# Side-chain changes in a minibinder against phosphoribosyl-AMP cyclohydrolase

The target is phosphoribosyl-AMP cyclohydrolase, an enzyme of histidine biosynthesis. Its site combines an alanine-rich helix with neighbouring strands that present aromatic side chains.

Target sequence: MAFDPATLRYDDRGLIPAIAQDHASGAVLMLAWMNAAAVAATLASGQVTYWSRSRQAFWVKGETSGHRQRLVEMRLDCDRDCLLLLVEQTGPACHTNRQSCFYTALRDGAEAEILAPLA

Starting binder, 92 residues: SLSNPSPEELKEAFKGYLARIVGPKLAKLVDEQLLKLPFPLGAVIVIFVVLLRANGVEVSREKAEEFVRKKYGEEVLAHFRKSYDRVERLNQ

Folding the sequences together gives this model.
């Protein structure tokens, strides 16, 4: 069956969450949102493109920094309301210059930073 | 045509077509943002075709390719086909 972005379950604002995972290491990198046009742009271009709710604009990951996410595979979750993006990540995925945006762990009742900024 | 169309000429061509087919809201999104994406025009047209189909507009790949070749020429068609193949491959 050919995939149709219209069959995804977008929320009331027309958005679907997308999780980016490094295809080689398996590291979960970040979560952001896509509207249908961003999903289509990601599929057609092979360059992961998100939708920024605050800016009301497309966001081609790494367009300015060079830290691009090349799409290797897009997966749907069982309810079709979340995307998993297997990507080839160039450089750090997080704007904090860290490999992943998930760099703070909750451990023993406290916050612990588990990833340092890259040099 | 006389030469490869400029970004501005391509933008104008899409405005009229978009407003008639998909309504003002999606046309505004395409006009203001989609055409500004850093992709070749052929890839942008594939995005548009996917969105048209998602909104219930029947657009075959064959019809879309003929439109692109006639309106924009072989270079844009080559980018269109490459991007369309990528969309179809990811759906397998």
């Amino acid at each position: 069956m050919a995939f149709d972005p219209a069959t995804l379950r977008y929320d009331d604002r027309g958005l679907i969450p997308a999780i980016a995972q490094d295809h080689a290491s398996g590291a979960v990198l970040m979560l952001a949102w896509m509207n249908a046009a961003a999903v289509a742009a990601t599929l057609a271009s092979g360059q992961v493109t998100y939708w920024s709710r605050s800016r009301q604009a497309f966001w081609v990951k790494g367009e300015t920094s060079g830290h691009r996410q090349r799409l290797v595979e897009m997966r749907l979750d069982c309810d079709r309301d979340c995307l998993l993006l297997l990507v080839e990540q160039t450089g750090p995925a997080c704007h904090t210059n860290r490999q992943s945006c998930f760099y703070t762990a909750l451990r023993d009742g406290a916050e612990a930073e588990i990833l340092a900024p890259l040099a | 045509s006389l030469s490869n169309p400029s970004p501005e000429e391509l933008k104008e061509a899409f405005k009229g077509y978009l407003a008639r087919i998909v309504g003002p809201k999606l046309a505004k999104l395409v006009d203001e943002q989609l055409l500004k994406l850093p992709f070749p025009l052929g890839a942008v047209i594939v995005i548009f075709v996917v969105l048209l189909r998602a909104n219930g507009v029947e657009v075959s790949r064959e019809k879309a390719e003929e439109f692109v070749r006639k309106k924009y020429g072989e270079e844009v068609l080559a980018h269109f086909r490459k991007s369309y193949d990528r969309v179809e491959r990811l759906n397998q």

All structures are modelled, and every verdict on binding rests on a predicted score, not a measurement. Each mutant is made from, and compared with, the incumbent, the best design so far. Target residues are labelled as such; all others belong to the binder.

## 1. p.Gln33Phe

Gln33, in helix 2, lies against target Trp51, Ala57 and Phe58 and hydrogen-bonds to the backbone of target Gln56 and Phe58. The mutant scores below the incumbent. It has no reliable placement on the target; a rigid ring may fit poorly where the slimmer amide sits.

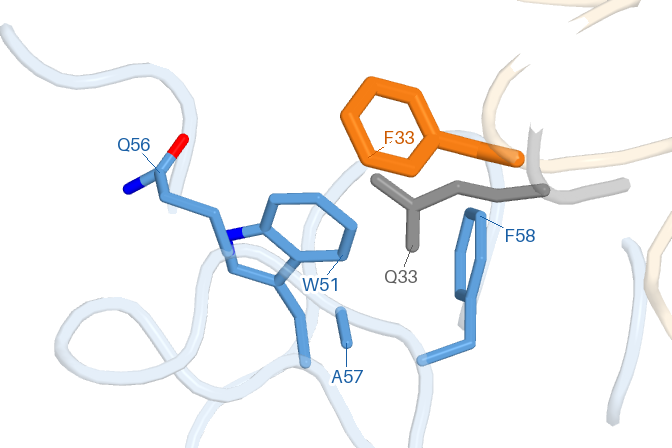
p.Gln33Phe near target Trp51, Gln56, Ala57 and Phe58, with the old side chain gray, the new one orange and target residues blue. In every panel, a dashed line is a polar contact in that particular model; the text goes by what most predictions agree on, which may be fewer bonds.

## 2. p.Ile47Trp

Ile47, in helix 3, contacts target Ala40 and Ala41. The change is predicted to be damaging. No dependable pose emerges, perhaps because these alanines let the helices approach too closely to admit an indole.

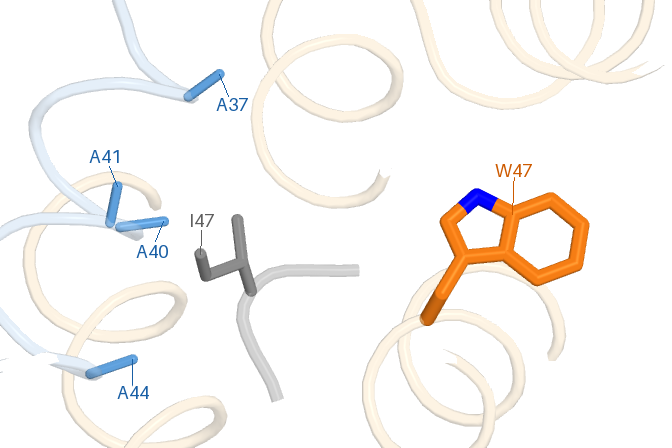
p.Ile47Trp, laid onto the earlier pose, near target Ala37, Ala40, Ala41 and Ala44.

## 3. p.Leu37Phe + p.Leu90Met

Loop residue Leu37 touches target Phe58, while Leu90, in helix 5, meets target Leu43. This pair is inferior by the score. The docking is uncertain, and neither change can be blamed alone.

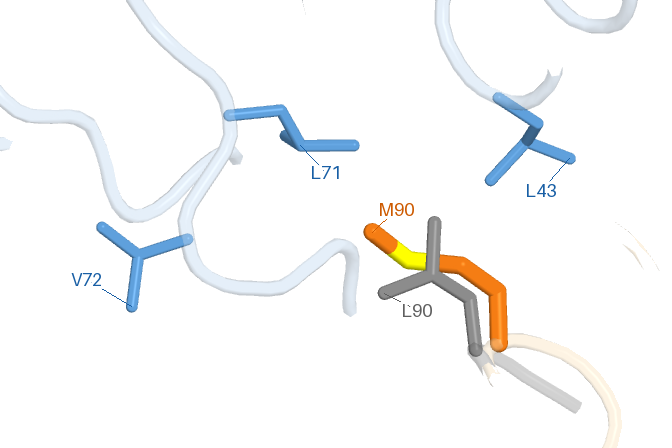
p.Leu90Met near target Leu43, Leu71 and Val72.

## 4. p.Arg86Ile

Arg86, in helix 5, hydrogen-bonds to the backbone of target Ala44 and rests on target Ser45. Isoleucine scores below arginine. The model finds no convincing complex, possibly because isoleucine lacks both the reach and the side-chain hydrogen-bond donors.

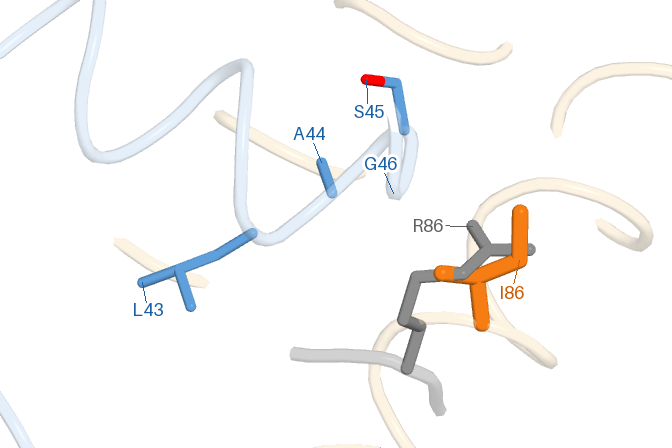
p.Arg86Ile beside target Leu43 through Gly46.

## 5. p.Phe39Leu + p.Ile47Leu

In helix 3, Phe39 covers target Ser45, Gln47 and Val60, and Ile47 meets target Ala40 and Ala41. Together the changes are predicted to be damaging. Both preserve hydrophobicity, so shape may matter, but no trustworthy pose shows where.

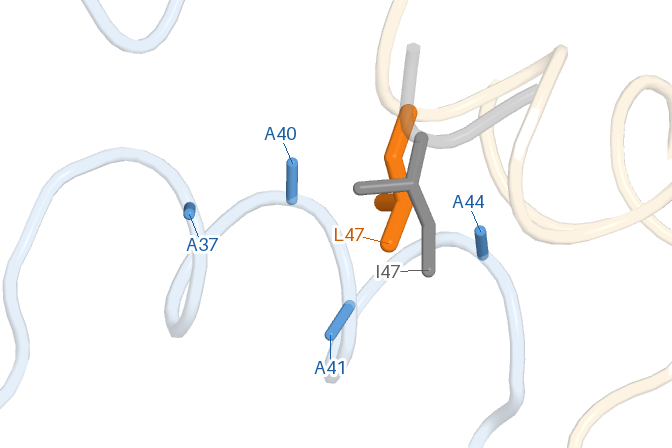
p.Ile47Leu, laid onto the earlier pose, near target Ala40 and Ala41.

## 6. p.Phe39Asp

Here only Phe39 changes, replacing the ring that touches target Ser45, Gln47 and Val60. By the score, the mutant is inferior. Its placement is unresolved; burying a short, charged side chain beside target Val60 is probably costly.

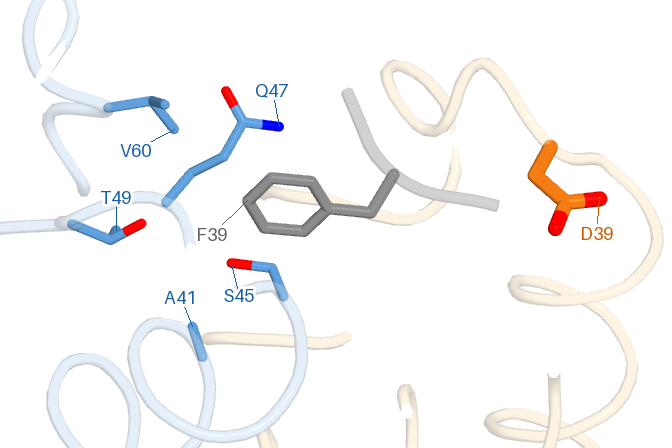
p.Phe39Asp, laid onto the earlier pose, near target Ser45, Gln47 and Val60.

## 7. p.Leu26Arg + p.Pro40Val

Neither Leu26, in helix 2, nor Pro40, in helix 3, touches the target consistently. The mutant scores above the incumbent and replaces it. Arg26 lies along target Arg13 and hydrogen-bonds to the backbone of target Asp12 and Arg13, while Val40 meets target Phe58.

The binder also shifts: Arg20 forms a salt bridge with target Asp4, Ile21 reaches target Ala37, and Leu29 reaches target Gln56. Gln33 loses its hydrogen bonds to the target backbone, and Pro38 leaves target Val60. The new contacts plausibly outweigh these losses, though this mutant cannot apportion credit between the changes.

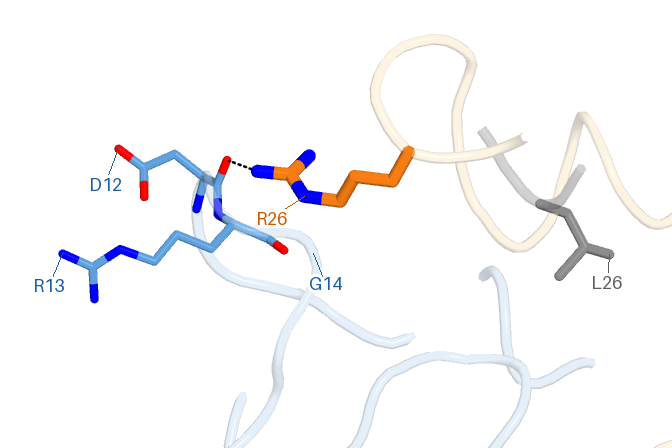
p.Leu26Arg near target Asp12, Arg13 and Gly14, with the old binder laid onto the new pose.

## 8. p.Arg86Phe

Arg86 now hydrogen-bonds to the backbone of target Leu43 and touches target Ser45 and Gly46. Phenylalanine is predicted to be severely damaging. No reliable pose remains. Exposed carbonyls at the end of the target helix likely favor a donor, which this ring lacks.

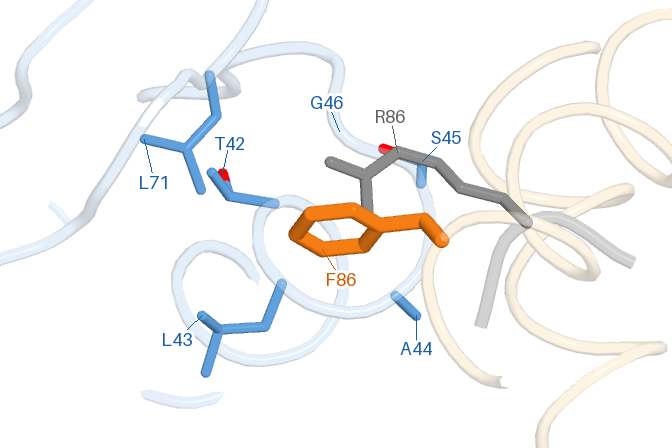
p.Arg86Phe near target Thr42 through Gly46 and Leu71.

## 9. p.Phe39Met

Phe39 still sits against target Ser45, Gln47 and Val60. The mutant is far superior by the score and becomes the incumbent. Met39 retains target Gln47 and Val60 but leaves target Ser45, and Val40 gains target Thr49. A flexible, narrower hydrophobic chain may let this end of helix 3 settle more closely.

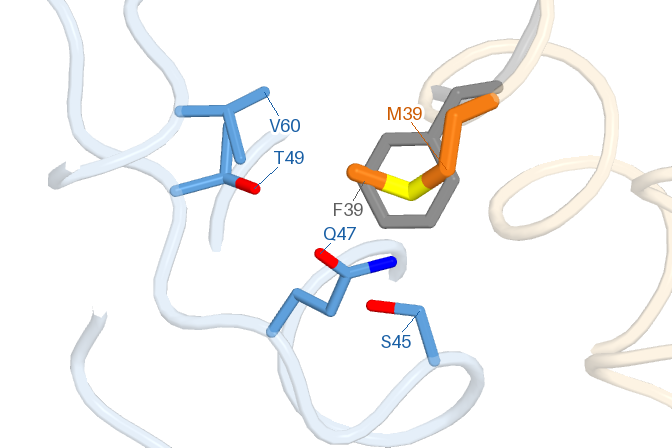
p.Phe39Met among target Ser45, Gln47, Thr49 and Val60.

## 10. p.Arg86Ala

This change truncates Arg86, which bonds to the backbone of target Leu43 and contacts target Ser45 and Gly46. The mutant scores far below the incumbent. It cannot be placed with confidence. Since a small residue also fails, the loss of arginine's interactions is a likelier cause than crowding.

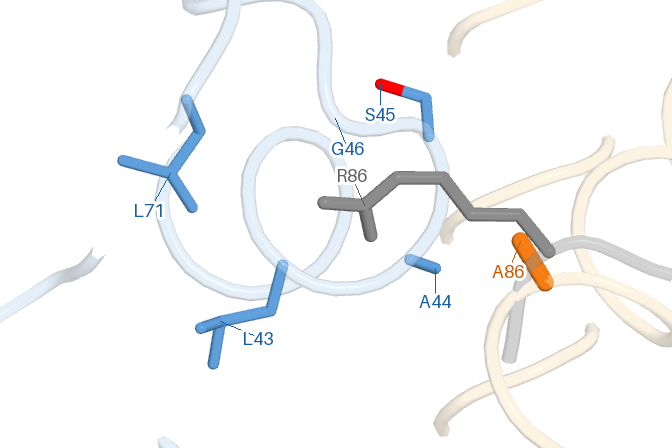
p.Arg86Ala near target Leu43 through Gly46 and Leu71.

## 11. p.Met39His + p.Arg86Leu

Met39 contacts target Gln47 and Val60, and Arg86 engages target Leu43, Ser45 and Gly46. The combination is far inferior by the score. His39 touches target Ser45 and Val60 and hydrogen-bonds to target Thr49, whereas Leu86 only grazes the helix end. Target Ala44 gains a contact from Ala43 and a backbone hydrogen bond from Ser83. Losing Arg86 could explain the decline, leaving histidine's own effect unknown.

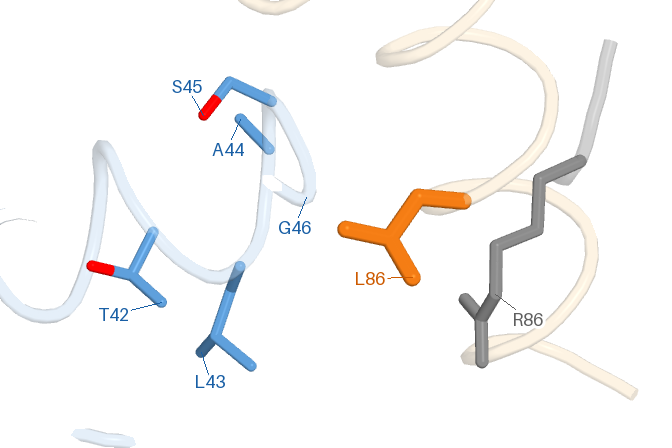
p.Arg86Leu near target Thr42 through Gly46, with the old binder laid onto the new pose.

## 12. p.Arg20Trp + p.Val44Leu

Arg20, in helix 1, pairs with target Asp4; Val44, in helix 3, touches target Ala37 and Ala41. These changes are predicted to be strongly damaging. Trp20 makes no lasting contact, and Leu44 keeps only target Ala37. Val30 replaces Gln33 against target Trp51, and Val40 leaves target Thr49. The lost salt bridge, added bulk between the helices, or both may be responsible.

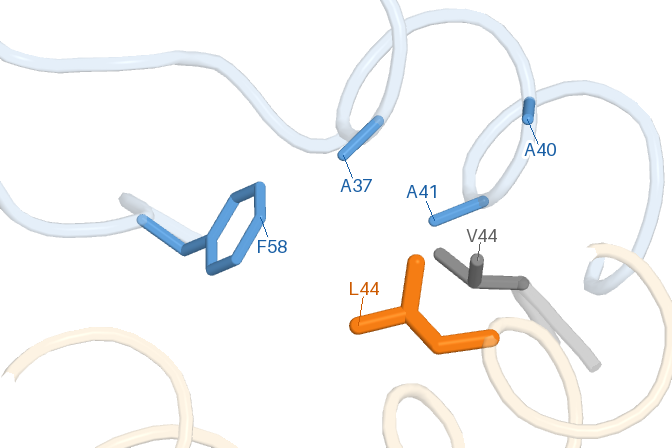
p.Val44Leu near target Ala37, Ala40, Ala41 and Phe58.

## 13. p.Leu37Ile

Leu37 rests on target Phe58 from the loop before helix 3. Its isomer scores far below it. Ile37 merely brushes target Val60 and Glu63, Leu29 and Gln33 lose target Trp51, and Arg26 loses its hydrogen bond to target Arg13. Branching next to the backbone may distort the loop and displace helix 2.

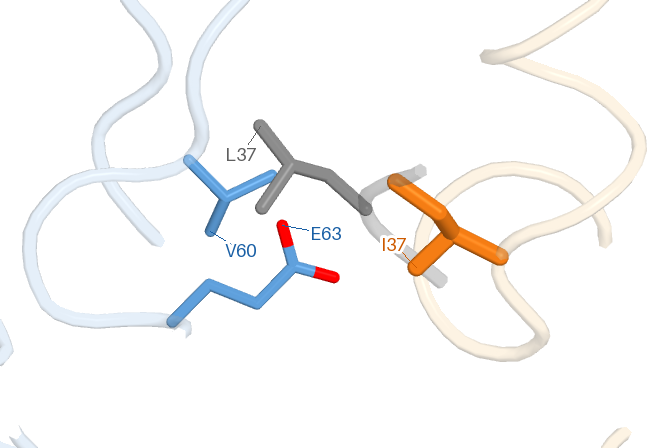
p.Leu37Ile near target Val60 and Glu63, with the old binder laid onto the new pose.

## 14. p.Gln33Trp

Gln33 contacts target Trp51, Ala57 and Phe58, now without its original hydrogen bonds. By the score, tryptophan is greatly inferior. Trp33 touches target Trp51 and Gln56, both of which Leu29 loses, and Val40 parts from target Thr49. As with phenylalanine here, aromatic bulk seems to disrupt the fit.

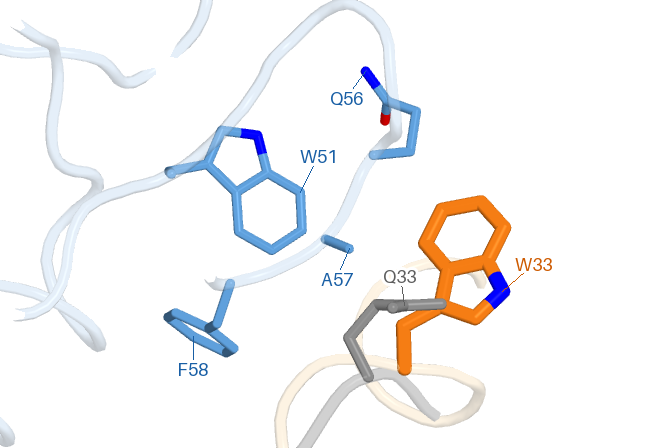
p.Gln33Trp beside target Trp51, Gln56, Ala57 and Phe58.

## 15. p.Met39Phe + p.Ser83Ala

Met39 meets target Gln47 and Val60, while Ser83, in helix 5, touches target Ala44. The mutant scores far below the incumbent. Phe39 regains target Ser45 and Ala83 keeps target Ala44, but Val40 loses target Thr49 and Val46 loses target Ala44. Reversing mutant 9 probably suffices to explain this; the effect of Ala83 is not isolated.

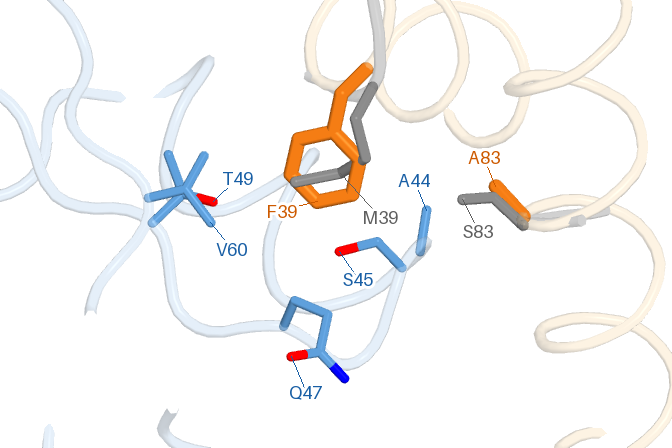
p.Met39Phe + p.Ser83Ala near target Ala44, Ser45, Gln47, Thr49 and Val60.

## 16. p.Leu37Met

Methionine replaces Leu37, the loop's contact with target Phe58. The change is predicted to be advantageous and is carried forward. Met37 touches the same residue, so the contacts do not explain the gain; an unbranched chain may adapt better to the ring.

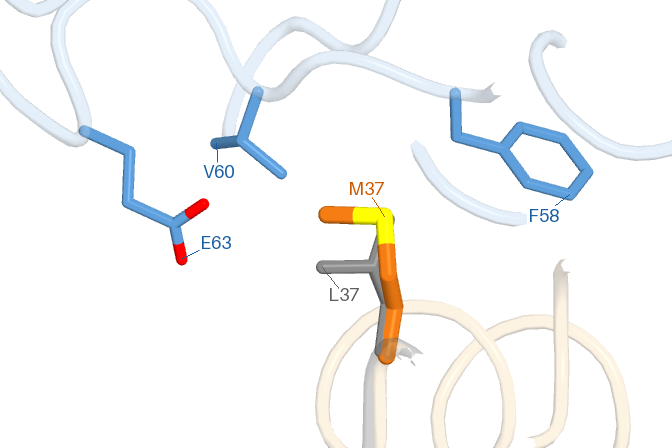
p.Leu37Met near target Phe58, Val60 and Glu63.

## 17. p.Arg26Asn

Arg26 lies against target Arg13 and hydrogen-bonds to the backbone of target Asp12 and Arg13. Asparagine is predicted to be tolerated, scoring about level, and the incumbent stays. Asn26 only skims target Arg13. Those hydrogen bonds therefore appear dispensable, hinting that the gain in mutant 7 owes more to Val40 or to removing Leu26.

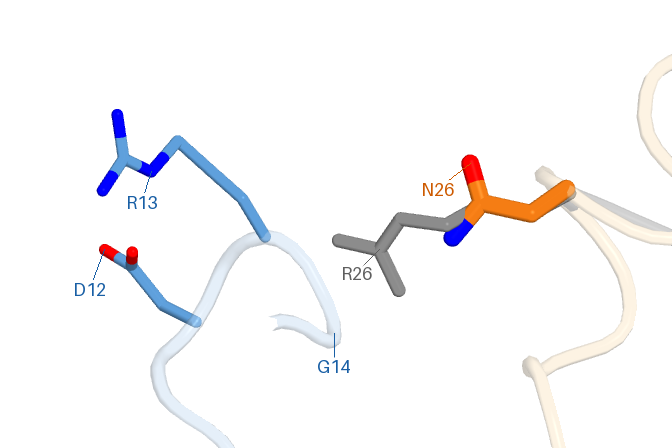
p.Arg26Asn near target Asp12, Arg13 and Gly14.

## What the target wants from a binder

The best design is mutant 16, carrying p.Leu26Arg + p.Leu37Met + p.Phe39Met + p.Pro40Val. It scores far above the start, and its interface is confidently predicted.

Final sequence: SLSNPSPEELKEAFKGYLARIVGPKRAKLVDEQLLKMPMVLGAVIVIFVVLLRANGVEVSREKAEEFVRKKYGEEVLAHFRKSYDRVERLNQ

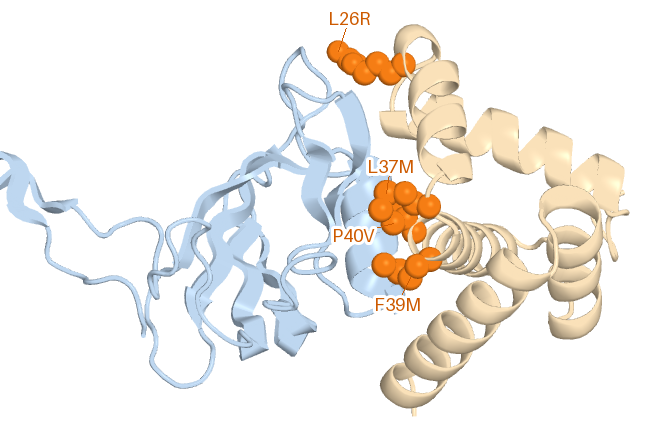
The final complex, with the target pale blue, the binder pale orange and side chains that differ from the start as orange spheres.

Against the target strands, the predictions favor adaptable, mostly hydrophobic side chains: Met37 on target Phe58, Met39 on target Gln47 and Val60, and Val40 on target Thr49 and Phe58, with a slender Gln33 beside target Trp51. Along the target's alanine-rich helix, they favor retaining the compact Ala43, Val44, Val46 and Ile47. At that helix's end they favor Arg86, a long hydrogen-bond donor that no tested replacement matches. The salt bridge from Arg20 to target Asp4 may be worth keeping, although it is never tested alone, whereas position 26 accepts either arginine or asparagine.

The predictions disfavor aromatic rings at binder positions 33 and 47, isoleucine at 37, aspartate or a return to phenylalanine at 39, and nonpolar residues at 86.